# Nanobody design against a Gordonia serine/threonine protein kinase

The nanobody covered a largely helical surface of a Gordonia serine/threonine protein kinase, where hydrophobic patches lay among charged side chains and loops. The sequence shown may be a single domain of that protein.

Target: MTTSPTALLHAWPASALAAWAAARDAGRCAADDVLATLHHYAQVHELDPGGGILELLATVSGPAHLCVRMPAPGDAQGLPPGRPTDAAMTTRELLLVDDREPGASGPTRPLALIPIGTAERCRWQSMRYDAEIAVDRLVADDSLGELEYELKEATGTAATLIAGLSGARRRAPADLRDALAARVAAAQIDLPPHDLPRVDRVLASTAQIDGILSLVGSGALGDSGSQLNAADDQFRRLSSLTRRARSAAVNAVIAEFRYR

Starting nanobody: EVQLLESGGGEVQPGGSLRLSCAASGFTFSSYAMSWYRQAPGKQREWVSTIDRSGNTYYAESVKGRFTISRDNAKNTLYLQMSSLRAEDTAVYYCAKDDEYGAPLYELFLSWGQGTLVTVKP

Predicted starting complex, target first:
Amino acid sequence: MTTSPTALLHAWPASALAAWAAARDAGRCAADDVLATLHHYAQVHELDPGGGILELLATVSGPAHLCVRMPAPGDAQGLPPGRPTDAAMTTRELLLVDDREPGASGPTRPLALIPIGTAERCRWQSMRYDAEIAVDRLVADDSLGELEYELKEATGTAATLIAGLSGARRRAPADLRDALAARVAAAQIDLPPHDLPRVDRVLASTAQIDGILSLVGSGALGDSGSQLNAADDQFRRLSSLTRRARSAAVNAVIAEFRYR
Amino acid sequence: EVQLLESGGGEVQPGGSLRLSCAASGFTFSSYAMSWYRQAPGKQREWVSTIDRSGNTYYAESVKGRFTISRDNAKNTLYLQMSSLRAEDTAVYYCAKDDEYGAPLYELFLSWGQGTLVTVKP
């Protein structure tokens, strides 16, 4: 017998923490705004090891660099092998903290924060990488403009692939749109106010493509294994693109607060 | 209804081997990635290994070279062959139907079995 576990109330808690912490450090919001945002994800937040929500907030206060990554099995998103990378495969999200003084750059052994939990309790695993990572270089590796261009093509590809599935064709168009819209809404990231239209477009495109992939991957459409296998390489490329694009968009918001 | 039943756990000495099985029903097994996770007492559940529907395999660094994931789609069964077992491998092992493409948080669930206990004597 299986049961569905209770999940966090919203997706991408490490992205939200990183962006709001950057806004707080820039003087663009109060510490209470960061706390309020975290409460949207879970009632209680703990740092493991190291305490509660105040210790978590201290950990992300005034670092040299913050960077989110969204790895998956088979796609480490530039993260080196190690226990923090393995832990992030459970959550598919990780926040890198270069906890040196502001202004530091180049390779370091950063702290990784990995949120695991439910609406009642989110536990942030805190682990230091043994490997050196140039956190500032990871942020710079993905061009948001190039990713937006790739997403424009990917949106058309995703629409074509799902339109070709027999399960999707058997459904009324409005029912398919409603199921997609629900998944898109659940994927929203709670970001601080920003005026970055490219970020907004990238996040909207990634949410739409991820919604399609989630419908296909859940089996909710009822498509056969042979149909899914025939398109599997294309779906995997789309998934890799949306993970890169989502992390790049969040990192762009972090950078906006840190350099403006 | 998705059902996952793990078996094959037990006590072993360090350096020993075990083979875990997970019998799956209630879904088209061959259409999904399948994963093993484990949870030691007092620790968070952690990812061990994934096999996707094309048969590609992925492993946590801590088990790479010692564990082998496999699947038999004709029998709707997932396997984990564990060798060179260490005390730190002691945990309850869970089989999961995995989200092949998605972001796990807004899917709201991975389907889980009840687990099978593996104890490696110190």

The binder's framework lay against target Pro73, Met89 and Thr90, while its CDR loops reached the helices bearing target Arg183, Leu213 and Asp232. Numbering is sequential along each chain. Below, mutated residues are always the binder's, and their contact partners the target's.

All structures were predicted, and every binding outcome was judged from the modelled interface rather than measured.

## 1. p.Tyr32Leu and p.Arg53Ile

Tyr32 in CDR1 rested on target Gly219. Arg53 in CDR2 touched Leu228, hydrogen-bonded to Asn229 and formed a salt bridge with Asp232. The mutant was predicted to be severely damaging. It had no reliable pose, possibly because isoleucine cannot replace arginine's polar contacts, though either mutation could have been responsible.

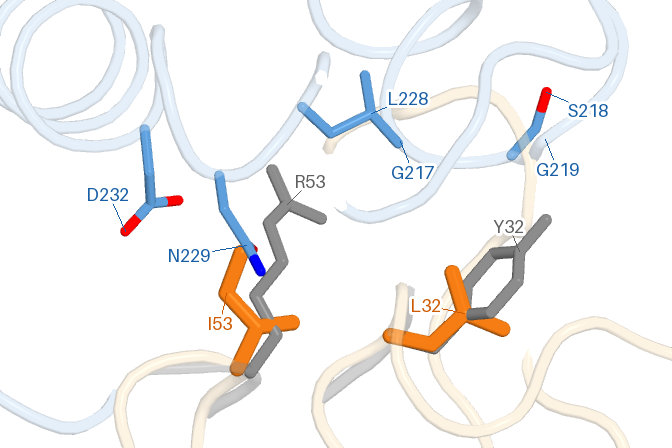
Mutations p.Arg53Ile and p.Tyr32Leu are overlaid on the earlier pose near target Gly219, Asn229 and Asp232, with old side chains gray, new ones orange and target residues blue. Here and below, any dashes link polar atoms that lie close in one sampled model; the text follows the consensus of the predictions, so the two can differ.

## 2. p.Ser54His and p.Tyr101Gln

Ser54 in CDR2 grazed target Asp232. Tyr101 in CDR3 lay against Leu213, Val216 and Phe235 and hydrogen-bonded to Asp232 and, through its backbone, Ser239. A much weaker binder was expected. No dependable complex emerged, perhaps because glutamine covers a hydrophobic patch poorly.

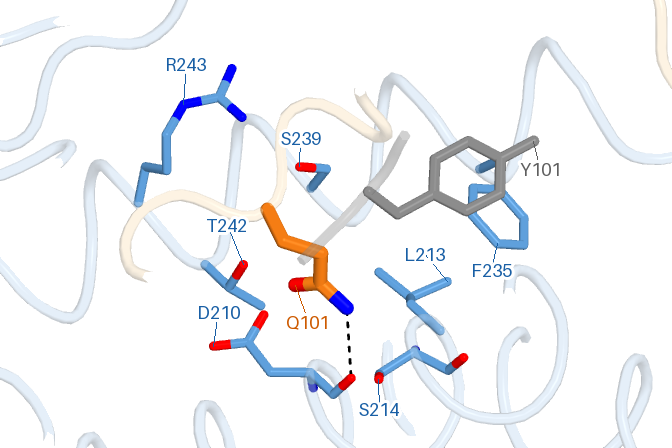
Mutation p.Tyr101Gln is shown near target Leu213, Phe235 and Ser239.

## 3. p.Ser31Lys and p.Ala103Asp

Ser31 in CDR1 hydrogen-bonded to the backbone of target Gly225, while Ala103 in CDR3 had no consistent partner. Introducing these charges was predicted to weaken binding greatly. The placement was too uncertain for contacts to explain why.

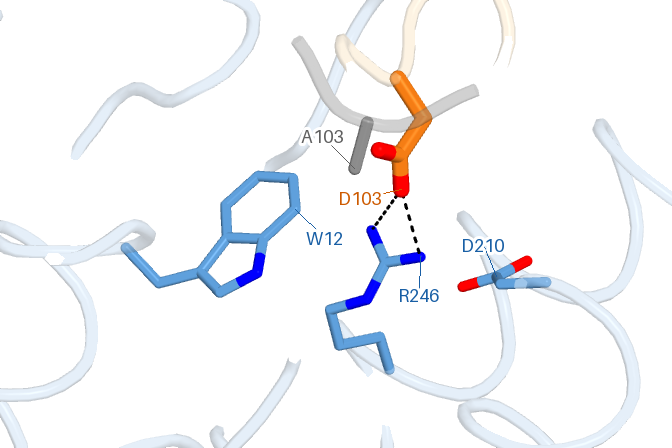
Mutation p.Ala103Asp appears beside target Trp12, Asp210 and Arg246.

## 4. p.Tyr58Leu and p.Ala103Ile

Tyr58 in CDR2 covered target Pro73 and Gly74, and Ala103 was unengaged. This mutant was inferior by the score. Leu58 kept both contacts and Ile103 reached Asp210 and Ser214, but the pose shifted, bringing binder Glu46 near target Asp86. Repulsion between those acids may have contributed.

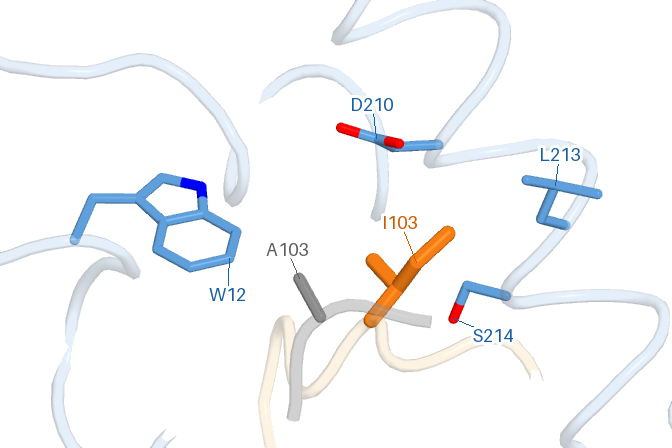
Mutation p.Ala103Ile is drawn with target Trp12, Asp210 and Ser214.

## 5. p.Asp52Glu and p.Tyr101Gly

Asp52 in CDR2 formed a salt bridge with target Arg236, and Tyr101 occupied the Leu213 and Phe235 patch. The pair was predicted to be very harmful. The nanobody adopted a different pose, with Glu52 meeting Tyr149 and Arg198, which suggested that the original site had lost an anchor.

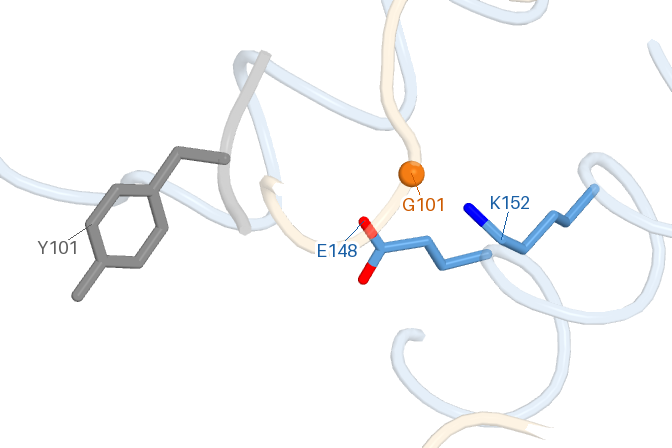
Mutation p.Tyr101Gly is shown near target Glu148 and Lys152, with the old binder overlaid on the new pose.

## 6. p.Arg53Gly and p.Ala103Met

Arg53 engaged target Leu228, Asn229 and Asp232, whereas Ala103 made no steady contact. Predicted binding fell sharply. No trustworthy pose remained; losing the arginine's salt bridge was a plausible cause, as was the added bulk at position 103.

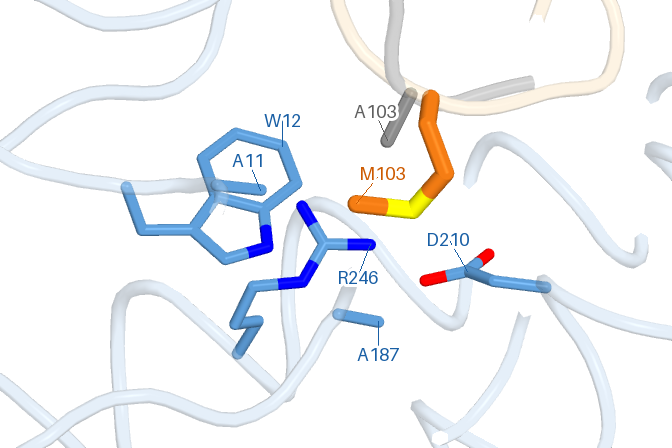
Mutation p.Ala103Met appears among target Trp12, Ala187 and Asp210.

## 7. p.Tyr58His and p.Leu108Phe

Tyr58 sat on target Pro73 and Gly74, and Leu108 in CDR3 brushed Pro5 and Ala7. The mutations were predicted to be tolerated without benefit, so the starting design remained the current lead. His58 preserved the packing, suggesting that another ring could serve, while Phe108 only skimmed Ala7 and Thr91.

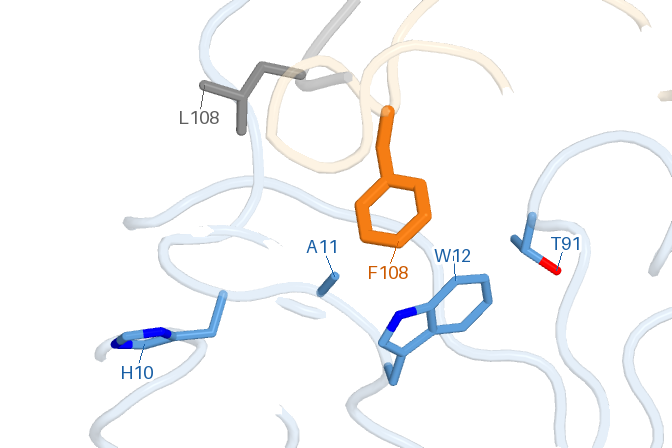
Mutation p.Leu108Phe is shown near target Ala11, Trp12 and Thr91, with the old binder overlaid on the new pose.

## 8. p.Asp99Asn and p.Leu105Val

In CDR3, Asp99 had marginal contact with target Arg92, as did Leu105 with Ala11. This mutant was expected to be a stronger binder and became the current lead. Val105 settled against Ala11 and Ala186, binder Tyr106 left Ala11, and Asn99 still only grazed Arg92. The compact valine may have fitted better, although its effect was not isolated.

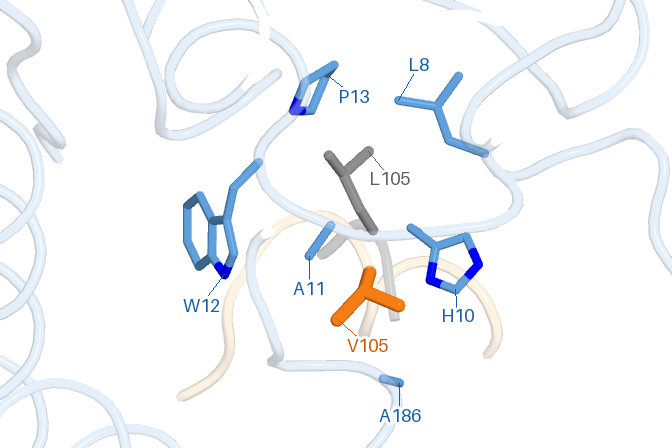
Mutation p.Leu105Val is drawn with target His10, Ala11 and Ala186.

## 9. p.Asp98Asn and p.Tyr106Phe

Asp98 in CDR3 formed a salt bridge with target Arg92, and Tyr106 now lay against Asp210 and Ser214. The mutations were predicted to be highly damaging. The pose became uncertain. Since both preserved shape, the missing charge or hydroxyl probably mattered.

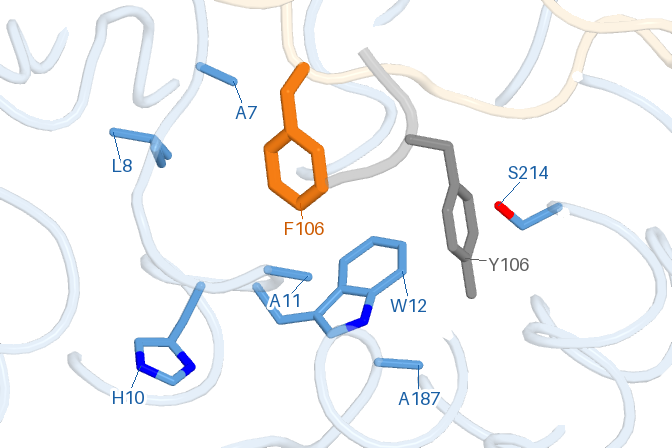
Mutation p.Tyr106Phe is overlaid on the earlier pose near target Ala11, Ala187 and Ser214.

## 10. p.Arg53Trp and p.Pro104Glu

Arg53 hydrogen-bonded to target Leu228 and Asn229 and paired with Asp232, while Pro104 in CDR3 leaned on Trp12. The mutant scored far below the current lead and could not be placed reliably. Tryptophan offers no positive charge, and removing proline may have loosened the loop.

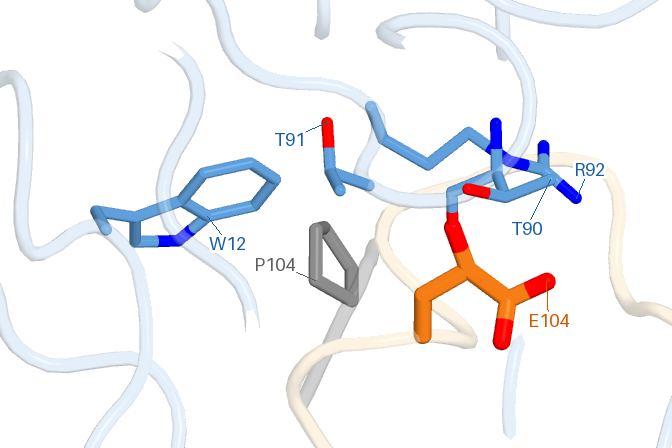
Mutation p.Pro104Glu appears beside target Trp12, Thr91 and Arg92.

## 11. p.Tyr58Gly and p.Tyr106Ala

Tyr58 contacted target Pro73 and Gly74, and Tyr106 met Asp210 and Ser214. Removing both rings was predicted to weaken binding severely. Neither replacement held a steady contact, making lost packing the likely reason.

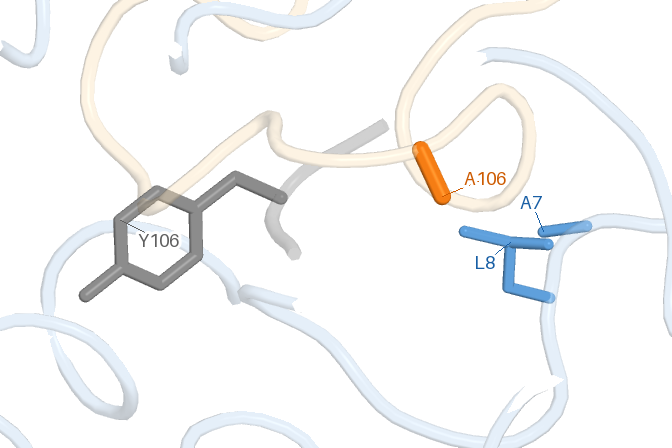
Mutation p.Tyr106Ala is shown near target Ala7 and Leu8, with the old binder overlaid on the new pose.

## 12. p.Thr50Ala and p.Tyr101Arg

Thr50 in CDR2 touched target Pro73, while Tyr101 covered Leu213 and Phe235 and hydrogen-bonded to Asp232. By the score, the mutant was greatly inferior. Both replacements kept those packing partners and Arg101 formed a salt bridge with Asp232, so the contacts did not explain the loss.

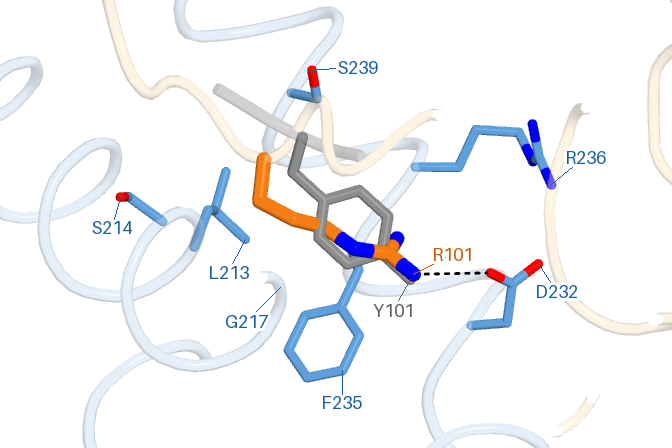
Mutation p.Tyr101Arg is drawn with target Leu213, Asp232 and Phe235.

## 13. p.Glu100Asp and p.Leu108Asp

Glu100 in CDR3 paired with target Arg236 but sat near the like-charged Asp232. Leu108 had no regular partner. The combination was predicted to be advantageous and was carried into the current lead. Asp108 gained a salt bridge with Arg183 and contact with Ser218, while Asp100 merely brushed Arg92 and Ser239. The new charge pair, reduced repulsion or both may have outweighed losing the Arg236 bridge.

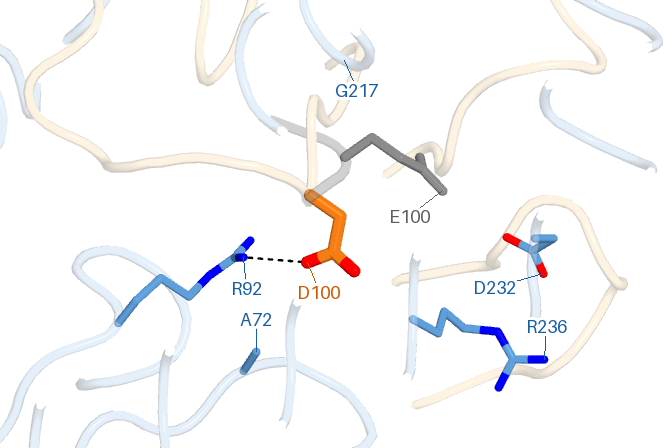
Mutation p.Glu100Asp appears among target Arg92, Asp232 and Arg236.

## 14. p.Val105Ile and p.Asp108Lys

Val105 nestled against target His10, Ala11 and Ala186, and Asp108 paired with Arg183. A weaker binder was expected. Neither new side chain kept a stable contact. Arg183 would tend to repel lysine, and isoleucine may have been too large for the valine's site.

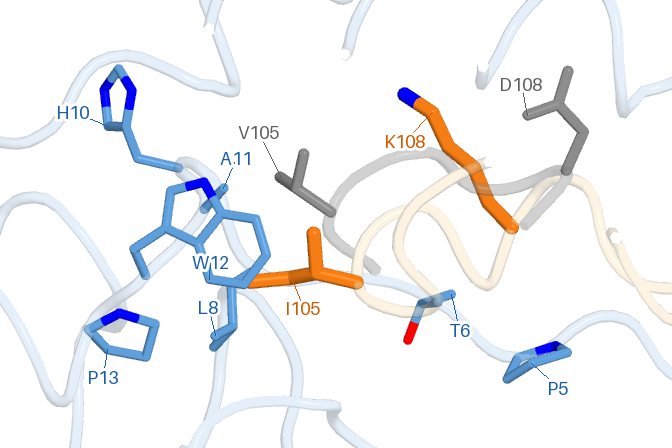
Mutations p.Val105Ile and p.Asp108Lys are shown near target Pro5, His10 and Ala11.

## 15. p.Ser30Phe and p.Ser31Asp

In CDR1, Ser30 skimmed target Asn229 and Ser31 hydrogen-bonded to the Gly225 backbone. These mutations were predicted to be harmful. Phe30 added little contact, while Asp31 reached Leu228 but lost the hydrogen bond and approached Asp223. The lost bond and neighbouring negative charges could account for the decline.

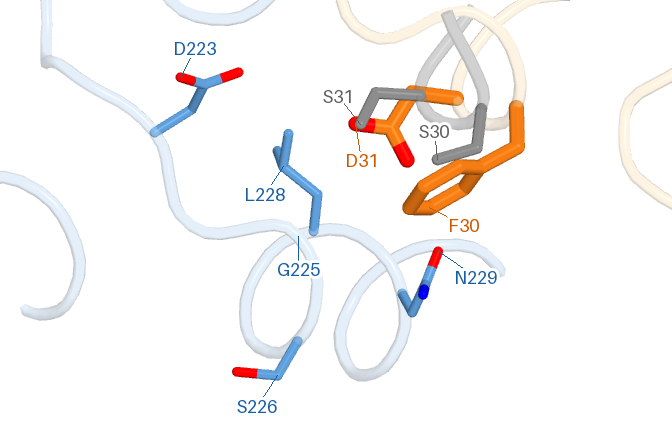
Mutations p.Ser31Asp and p.Ser30Phe are drawn with target Asp223, Gly225 and Asn229.

## 16. p.Tyr101Ile and p.Glu107Ile

Tyr101 lay on target Leu213, Phe235 and Ser239 and hydrogen-bonded to Asp232. Glu107 in CDR3 scarcely reached Ser4. The pair was predicted to weaken binding. In a shifted pose, Ile101 retained Leu213 and Phe235 without the hydrogen bond, hinting that hydrophobic contact alone was insufficient.

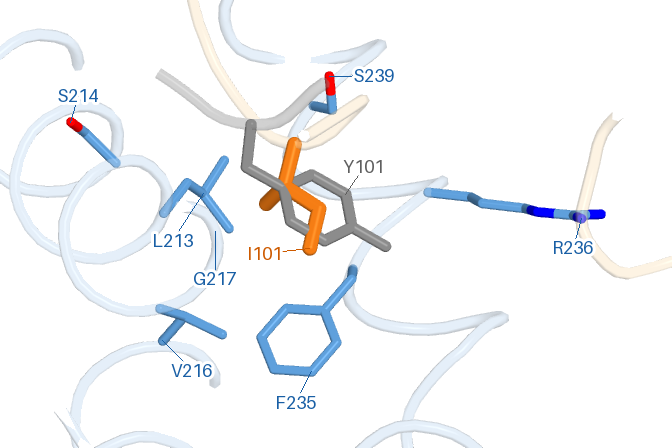
Mutation p.Tyr101Ile appears beside target Leu213, Phe235 and Ser239.

## 17. p.Thr50Val and p.Ala103Tyr

Thr50 rested on target Pro73, and Ala103 by now touched Trp12. The mutant was inferior to the current lead by the score. Val50 kept its contact, and Tyr103 added Ala187 and a hydrogen bond to Asp210. However, the pose shifted and framework contacts rearranged, with binder Tyr37 leaving target Thr90. The larger side chain may have displaced the nanobody.

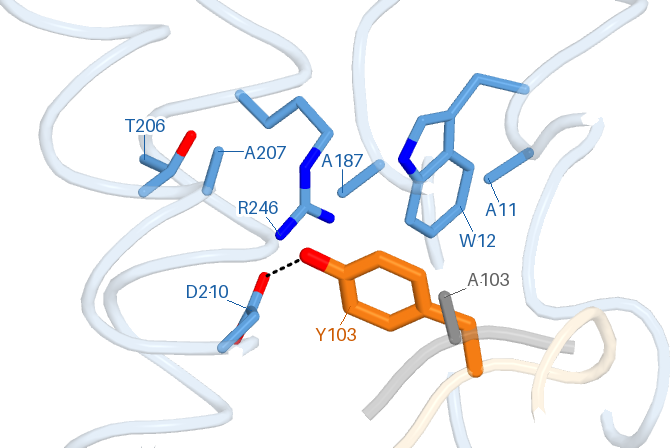
Mutation p.Ala103Tyr is shown with target Trp12, Ala187 and Asp210.

## The best design and what the target wants

Mutant 13 was the best overall, carrying p.Asp99Asn, p.Glu100Asp, p.Leu105Val and p.Leu108Asp, all in CDR3. It was predicted to be a far stronger binder than the starting design, with a confidently modelled interface.

Final nanobody: EVQLLESGGGEVQPGGSLRLSCAASGFTFSSYAMSWYRQAPGKQREWVSTIDRSGNTYYAESVKGRFTISRDNAKNTLYLQMSSLRAEDTAVYYCAKDNDYGAPVYEDFLSWGQGTLVTVKP

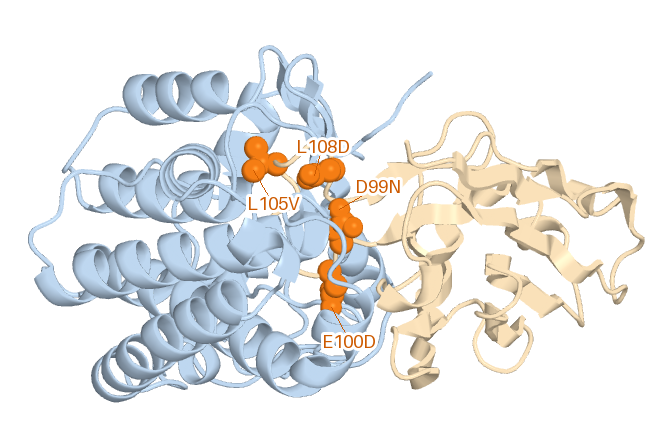
The final complex is shown with the target pale blue, the binder pale orange and side chains that differ from the start as orange spheres.

Because mutations came in pairs, preferences at single positions remain inferences. The predictions favored keeping binder Tyr101, whose ring covered target Leu213 and Phe235 while it hydrogen-bonded to Asp232. They also favored complementary charges: binder Arg53 with target Asp232, Asp98 with Arg92, and Asp108 with Arg183.

Around these, the preferred binder had a compact valine at 105, Pro104 against target Trp12, tyrosine at 106, a hydrogen-bonding serine at 31, and Thr50 and a ring at 58 beside target Pro73. Framework Tyr37 and Trp47 supplied further packing around target Met89 and Thr90.

The predictions favored avoiding replacements of Arg53 or Tyr101, charge at 31, positive charge at 108, and side chains larger than alanine at 103, where extra contacts came with a shifted pose and weaker predicted binding.